# Side-chain preferences of a minibinder against an HxlR-type helix-turn-helix protein

## The starting design and its interface

The starting design is a 63-residue minibinder that lays its first helix across the target, an HTH hxlR-type domain-containing protein from Pseudonocardiaceae. The structures and binding outcomes described here are computational predictions, not measurements.

Target sequence: MRANDWTLAVDTYNIGKLFHSNWDLAVLALLRDGPCRPRDLARMAAEWPFRDRWNGTKATLNPSRITEALRVLTEEGLVDKTTLSEGWDRSVEYGLTDAGAELLPVLESMQAWLRRHAALFENADGSPRHRRAGKTPSKGRRRASA

Starting binder sequence: GTDLKKWNLDQLEDYLMKSYDDLLDIADSGDTSGEAAARMAELITQIDETGKAIVVKKIEDAQ

Folding the sequences together gives this model.
Amino acid sequence: MRANDWTLAVDTYNIGKLFHSNWDLAVLALLRDGPCRPRDLARMAAEWPFRDRWNGTKATLNPSRITEALRVLTEEGLVDKTTLSEGWDRSVEYGLTDAGAELLPVLESMQAWLRRHAALFENADGSPRHRRAGKTPSKGRRRASA
Amino acid sequence: GTDLKKWNLDQLEDYLMKSYDDLLDIADSGDTSGEAAARMAELITQIDETGKAIVVKKIEDAQ
Repeated sequence: MRANDWTLAVDTYNIGKLFHSNWDLAVLALLRDGPCRPRDLARMAAEWPFRDRWNGTKATLNPSRITEALRVLTEEGLVDKTTLSEGWDRSVEYGLTDAGAELLPVLESMQAWLRRHAALFENADGSPRHRRAGKTPSKGRRRASA
Repeated sequence: GTDLKKWNLDQLEDYLMKSYDDLLDIADSGDTSGEAAARMAELITQIDETGKAIVVKKIEDAQ
């Protein structure tokens, strides 16, 4: 049992500031199996469409979002950029630093938590519970709006 | 200039990602000059043309 735990609140606040968007964490997770070129990340994202569990829609990790996430992760020291060649065949690779790789078990724990507590985010019928989920229970009163 | 028809799918996809990176460089710089606006317009056109070339190349490679 913790005798004094203001440090958890402070540390959690500071951890929260590392990431600017949901895509930063997703891109970090995509790098778990080794360095990738940005095109490799785009191919992976196209094969695995993201499901937004909060609003029930598909979310897209498009090239602009990949590029932004890679910049943020590189600036924060979680990802390293390596230039592999110059000229017309210019290629770069992005890979996790030691600090970035050490976040992977943390993300896996968050994934396990999410799967265990799916009911926090979804109604019994599978619809999203938060934000726009379950607008009204009465189907007759909202049906007439244009 | 760049002849996208001569490139394979890997090269086209790399070029697309590089074009987005270049566009974000300008957007993040805060440069609002006419020169920066013109370069952004060029990059937007480049992204569109490269995307079309990727679609064509995927069709050709599937044959």

The target surface is rich in arginine, and binder helix 1 meets it with two groups of acidic residues. In the first, binder Asp10, Glu13 and Asp14 form salt bridges with a cluster made of target Arg37, Arg39 and Arg43. In the second, binder Asp21 and Asp25 pair with target Arg71.

Uncharged side chains supply much of the packing. Binder Met17 sits among target Pro38, Arg39, Pro63 and Ile66, binder Tyr20 rests on target Pro63 and Ser64, and binder Leu24 lies against target Thr67, Glu68 and Arg71. Binder Lys18 is near target Arg90, which has the same charge.

Each mutant is made from the running best, initially the starting design, and compared with it. All substitutions are in the binder.

## The target helix from Pro63 to Arg71

Leu24 to Phe is disfavored by the calculation. Leucine fits against target Thr67, Glu68 and Arg71, but the mutant cannot be placed reliably on the target, so the contacts of the ring are unknown. In this sequence context, the larger, more rigid side chain may be harder to accommodate.

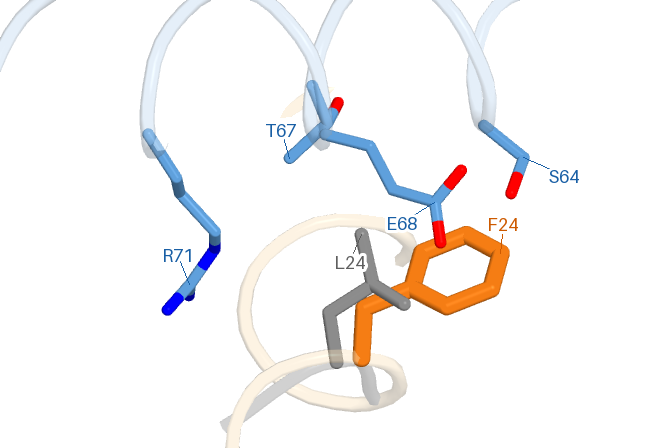
Leu24 to Phe, overlaid on the earlier design's pose, with the old side chain in gray, the new one in orange and target Ser64, Thr67, Glu68 and Arg71 in blue. Dashes in these pictures mark polar contacts in a single prediction; the description keeps to bonds found in a majority of the models.

Asp21 to Tyr together with Asp25 to Glu is predicted to weaken binding greatly. Both aspartates pair with target Arg71, and Asp21 also touches target Thr67. The mutant has no dependable bound model. Trading one charge for a bulky ring while lengthening the other acid could upset the pairing, although the two effects cannot be separated.

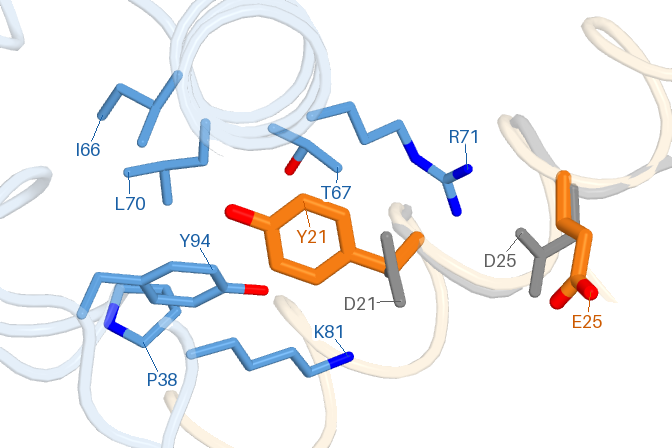
Asp21 to Tyr and Asp25 to Glu, overlaid on the earlier pose near target Thr67, Arg71, Lys81 and Tyr94.

With Tyr20 to Trp, computed binding goes down sharply. Tyrosine covers target Pro63 and Ser64, and proline is generally a good partner for an aromatic ring. The position of the tryptophan mutant is uncertain, but its wider ring system may not fit the same space.

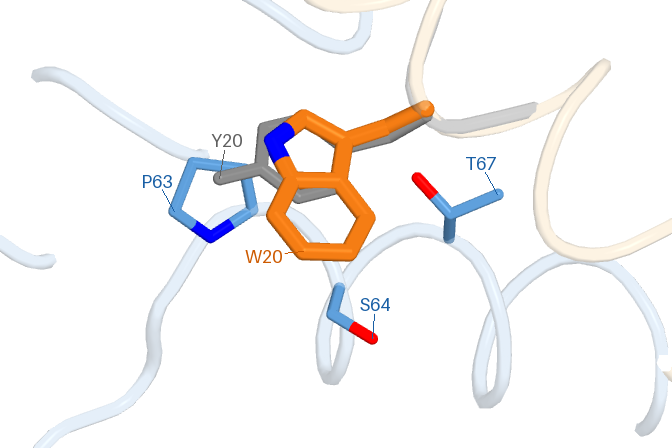
Tyr20 to Trp, superimposed on the earlier pose beside target Pro63, Ser64 and Thr67.

Tyr20 to Val is predicted to be damaging. Again no trustworthy pose emerges. Valine is probably too short to cover target Pro63, and its β-branch is poorly suited to a helix. Since both a larger and a smaller residue lose ground, the site appears to prefer the size and shape of tyrosine.

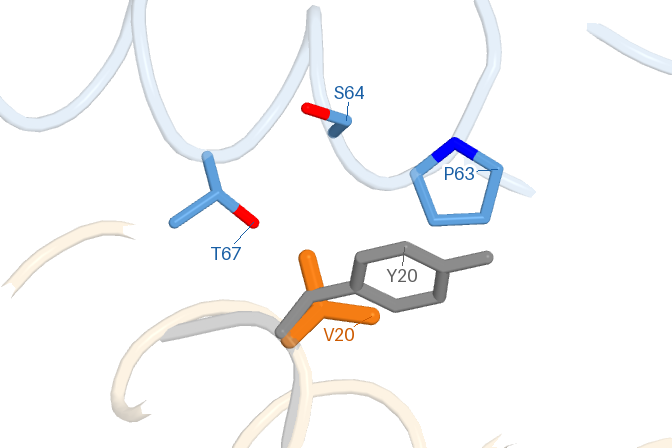
Tyr20 to Val, superimposed on the earlier pose beside target Pro63, Ser64 and Thr67.

## Target Arg39, Arg43 and Trp88

Glu13 to Gln combined with Leu24 to Pro is strongly disfavored by the calculation. The first substitution removes the charge that pairs with target Arg43. The second replaces a packing side chain with a residue that cannot donate a backbone hydrogen bond and tends to break helices. Either could contribute, and the mutant's contacts cannot be assigned with confidence.

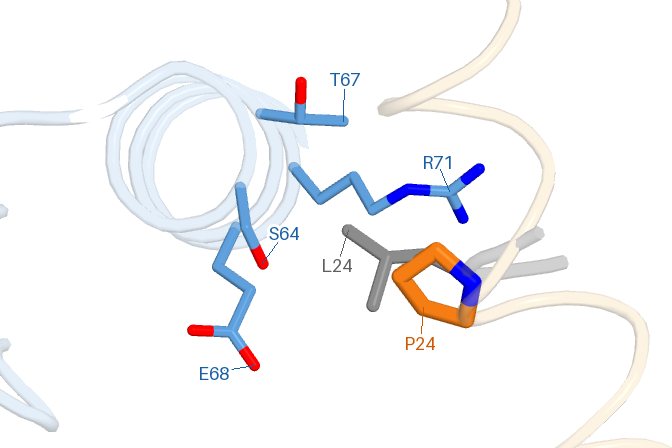
Leu24 to Pro, overlaid on the earlier pose with target Ser64, Thr67, Glu68 and Arg71.

Glu13 to Asp is predicted to be severely damaging. Glutamate lies along target Arg39 and reaches target Arg43 to form a salt bridge. Aspartate keeps the charge but is one methylene shorter, which suggests that reach matters here, though there is no reliable model of the complex to confirm it.

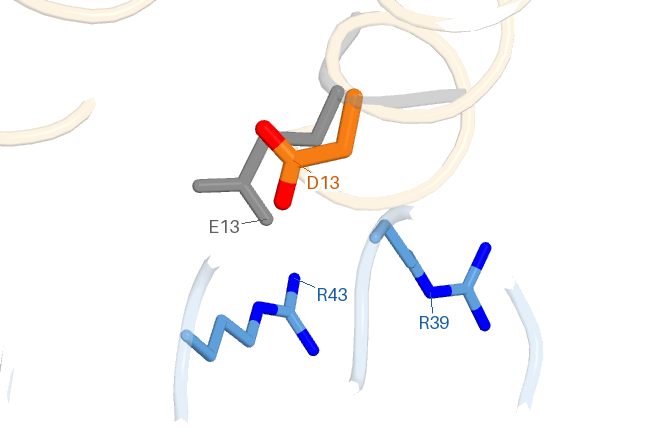
Glu13 to Asp, overlaid on the earlier pose with target Arg39 and Arg43.

Gln11 to Tyr is predicted to be tolerated, with binding about unchanged. Glutamine only grazes target Trp88, whereas tyrosine settles against it. Trp88 lies in a loop, where extra contact may be worth little. The substitution is not carried forward.

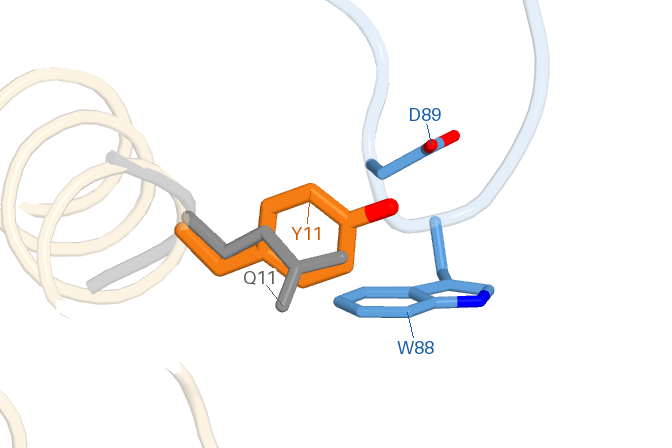
Gln11 to Tyr beside target Trp88 and Asp89.

With Glu13 to Gln alone, computed binding goes down. Glutamine has the length of glutamate but cannot form its salt bridge with target Arg43. Although the mutant's placement is uncertain, this result and the aspartate result imply that position 13 needs both charge and length. The loss is smaller than when Leu24 to Pro is included, so the proline probably adds a penalty of its own.

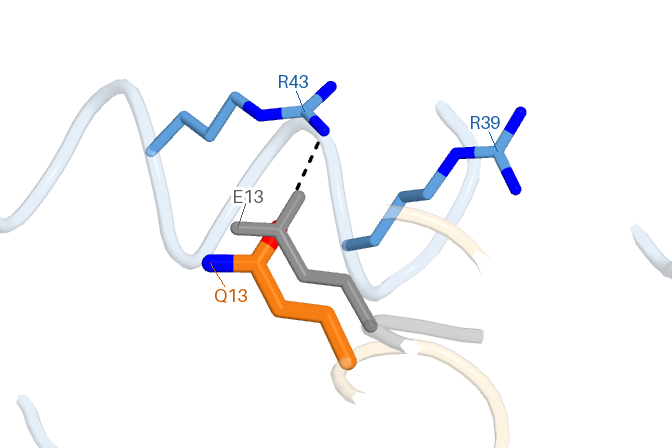
Glu13 to Gln beside target Arg39 and Arg43.

## The pocket between target Pro38 and Ile66

Met17 to Phe is predicted to strengthen binding, and this mutant becomes the running best. The ring keeps methionine's contacts with target Pro38, Arg39, Pro63 and Ile66 and also reaches Ala42, so it probably fills this largely nonpolar pocket more completely. Elsewhere, binder Leu16 now touches target Pro63 and binder Lys18 leans on target Arg90, while the backbone of binder Asp10 loses a hydrogen bond to target Arg39.

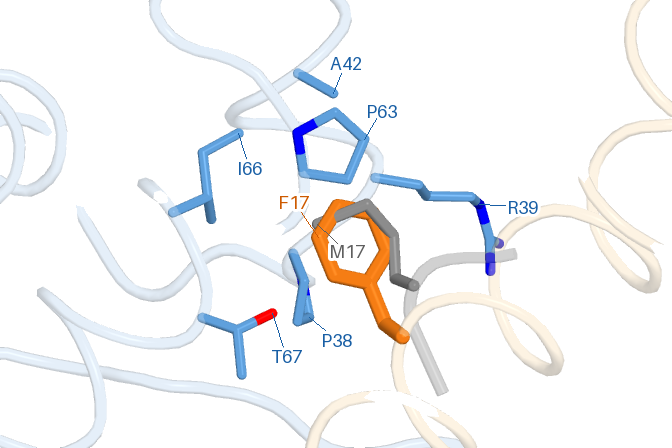
Met17 to Phe among target Pro38, Arg39, Ala42, Pro63 and Ile66.

Phe17 to Tyr is disfavored by the calculation. Tyrosine retains the contacts with target Pro38, Arg39, Pro63 and Ile66 but loses the one with Ala42. Its hydroxyl may be costly to bury and may shift the ring within the pocket. Phe17 stays.

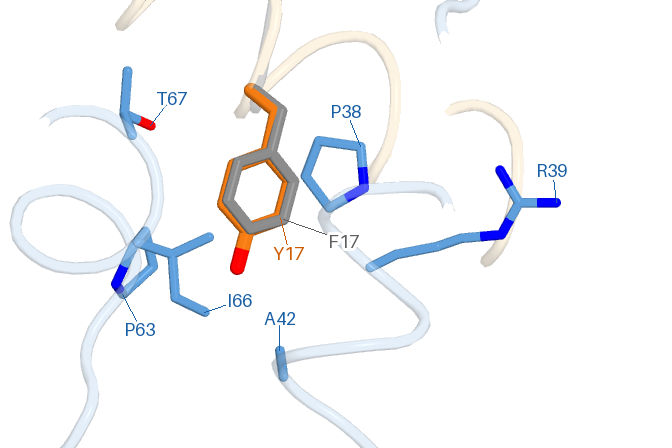
Phe17 to Tyr among target Pro38, Arg39, Ala42, Pro63 and Ile66.

## Target Lys81 and the Arg90 loop

Asp21 to Glu with Asp22 to Trp is predicted to weaken binding. In the running best, binder Asp21 forms salt bridges with both target Arg71 and Lys81. Glutamate keeps only the bridge to Lys81, and Arg71 also loses its hydrogen bond to the binder backbone at position 21 and its packing with binder Leu24. Binder Asp22 brushes target Arg90, whereas tryptophan finds no lasting partner. The loosened hold on Arg71 is a plausible cause, but neither substitution is tested alone.

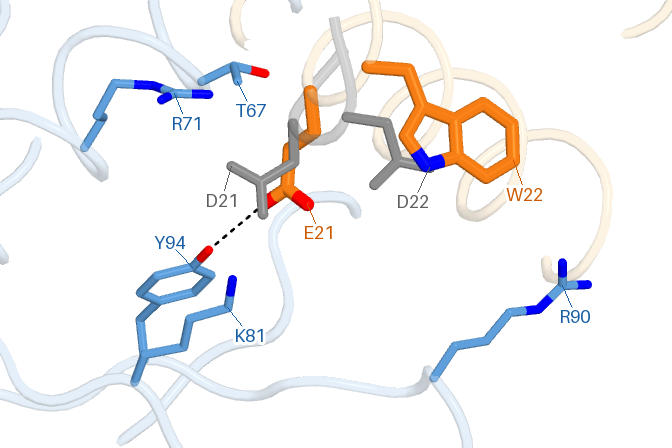
Asp21 to Glu and Asp22 to Trp near target Thr67, Arg71, Lys81, Arg90 and Tyr94.

When Glu13 to Leu accompanies Asp21 to Glu, computed binding goes down steeply. Leucine still lies against target Arg39 but cannot pair with Arg43. Binder Glu21 keeps the bridge to target Lys81 and, this time, its backbone hydrogen bond to target Arg71, yet again lacks the Arg71 salt bridge. Binder Asp28 also comes near the like-charged target Glu75. The large loss may reflect weaker charge pairing in both acidic groups at once.

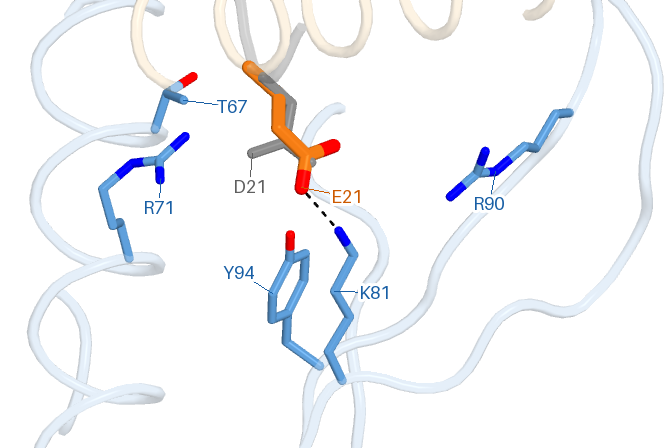
Asp21 to Glu near target Thr67, Arg71, Lys81, Arg90 and Tyr94.

Lys18 to Asn with Ala27 to Arg is predicted to be advantageous, and both are carried into the running best. Asparagine removes the positive charge beside target Arg90, stays in contact with it and forms hydrogen bonds to it, including one to its backbone. Further along the binder helix, Ala27 has no regular contact with the target, whereas arginine forms a salt bridge with target Glu68. Both changes improve charge matching, and the gain cannot be assigned to either alone.

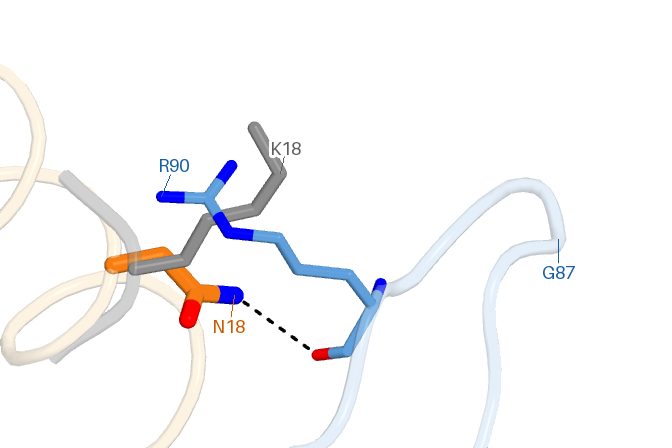
Lys18 to Asn beside target Gly87 and Arg90.

Glu35 to Ala leaves computed binding essentially the same. This position is in binder helix 2, and neither side chain engages the target consistently, which probably explains the indifference. The running best keeps Glu35.

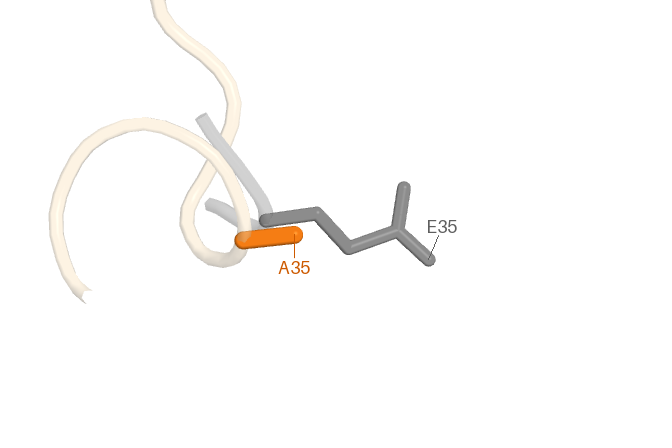
Glu35 to Ala, with no target residue near enough to be drawn.

Asn18 to Tyr paired with Asp22 to Trp is disfavored by the calculation. Tyrosine still rests on target Arg90 but gives up the hydrogen bonds of asparagine. Binder Asp22 forms a salt bridge with Arg90 in the running best, and tryptophan offers no stable contact in its place. A bridge gained between binder Asp14 and target Arg37 does not offset the changes. Taken together, they suggest that Arg90 is better served by small polar partners than by aromatic bulk.

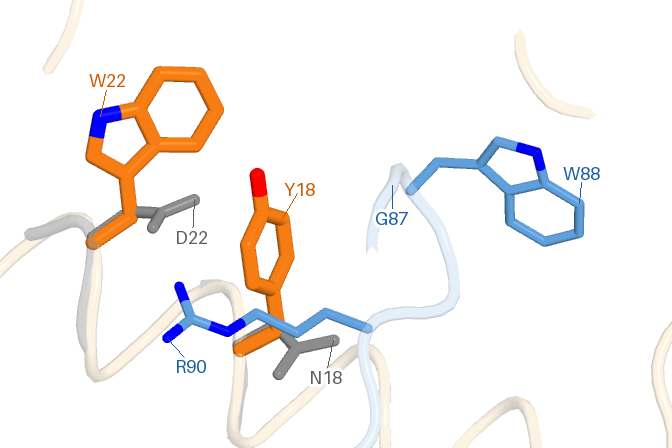
Asn18 to Tyr and Asp22 to Trp beside target Gly87, Trp88 and Arg90.

## The surface at target Thr67, Glu68 and Arg71

Leu24 to Phe, now made alongside binder Phe17, Asn18 and Arg27, is favored by the calculation and joins the running best. Like leucine, phenylalanine lies against target Thr67, Glu68 and Arg71, and its backbone forms a hydrogen bond to Arg71. The only added interaction is a potentially repulsive approach of binder Arg27 to target Arg71, so the contacts do not explain the gain. The same substitution is disfavored in the starting design. The intervening changes may seat the helix so that a broader side chain can be put to use.

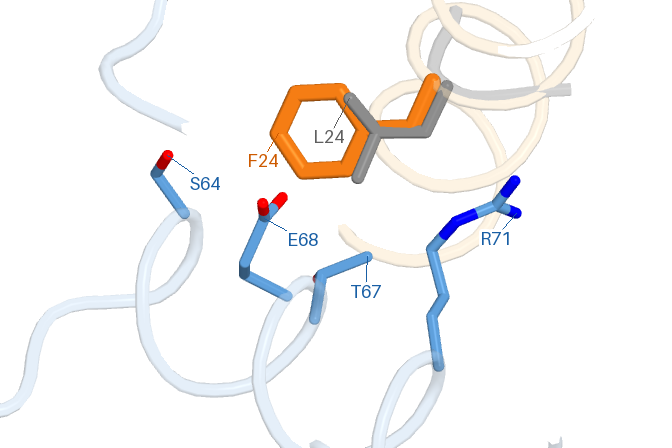
Leu24 to Phe against target Ser64, Thr67, Glu68 and Arg71.

## The interface as a whole

The best design overall carries Met17 to Phe, Lys18 to Asn, Leu24 to Phe and Ala27 to Arg. Its predicted binding is far stronger than that of the starting design, and its interface is modelled with confidence.

Its sequence is: GTDLKKWNLDQLEDYLFNSYDDLFDIRDSGDTSGEAAARMAELITQIDETGKAIVVKKIEDAQ

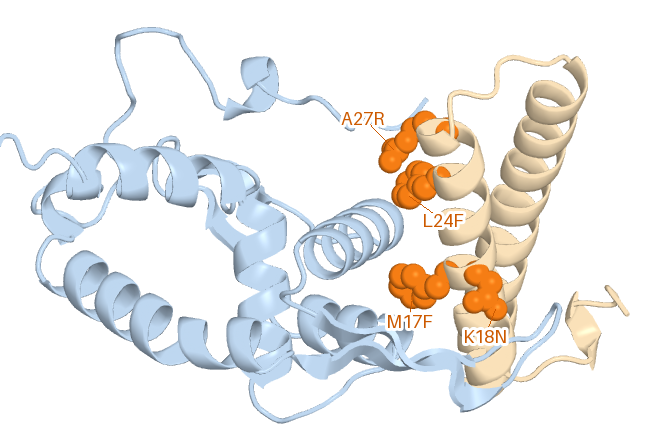
The whole complex, with the target in pale blue, the binder in pale orange and the side chains that differ from the starting design as orange spheres.

Against this target, the predictions favor a helix with aromatic side chains at binder positions 17, 20 and 24, flanked by acids of suitable length. Position 17 prefers phenylalanine in the pocket containing target Ala42, and position 20 prefers tyrosine over target Pro63. Position 24 takes a hydrophobic residue against target Thr67, Glu68 and Arg71, with phenylalanine favored over leucine only in the design that has the other three substitutions.

Among the binder's polar positions, the predictions favor glutamate at 13 to reach target Arg43, and aspartate at 21 to bridge target Arg71 and Lys81. Aspartates at 10, 14, 22, 25 and 28 make further modelled salt bridges to target arginines. Asparagine at 18, facing target Arg90, and arginine at 27, facing target Glu68, are favored as a pair.

The calculations argue against shortening or neutralizing binder Glu13, adding a hydroxyl to Phe17, replacing Tyr20 with tryptophan or valine, and placing proline at 24. Combinations that lengthen binder Asp21 or put large aromatic residues at 18, 21 or 22 are also predicted to weaken binding.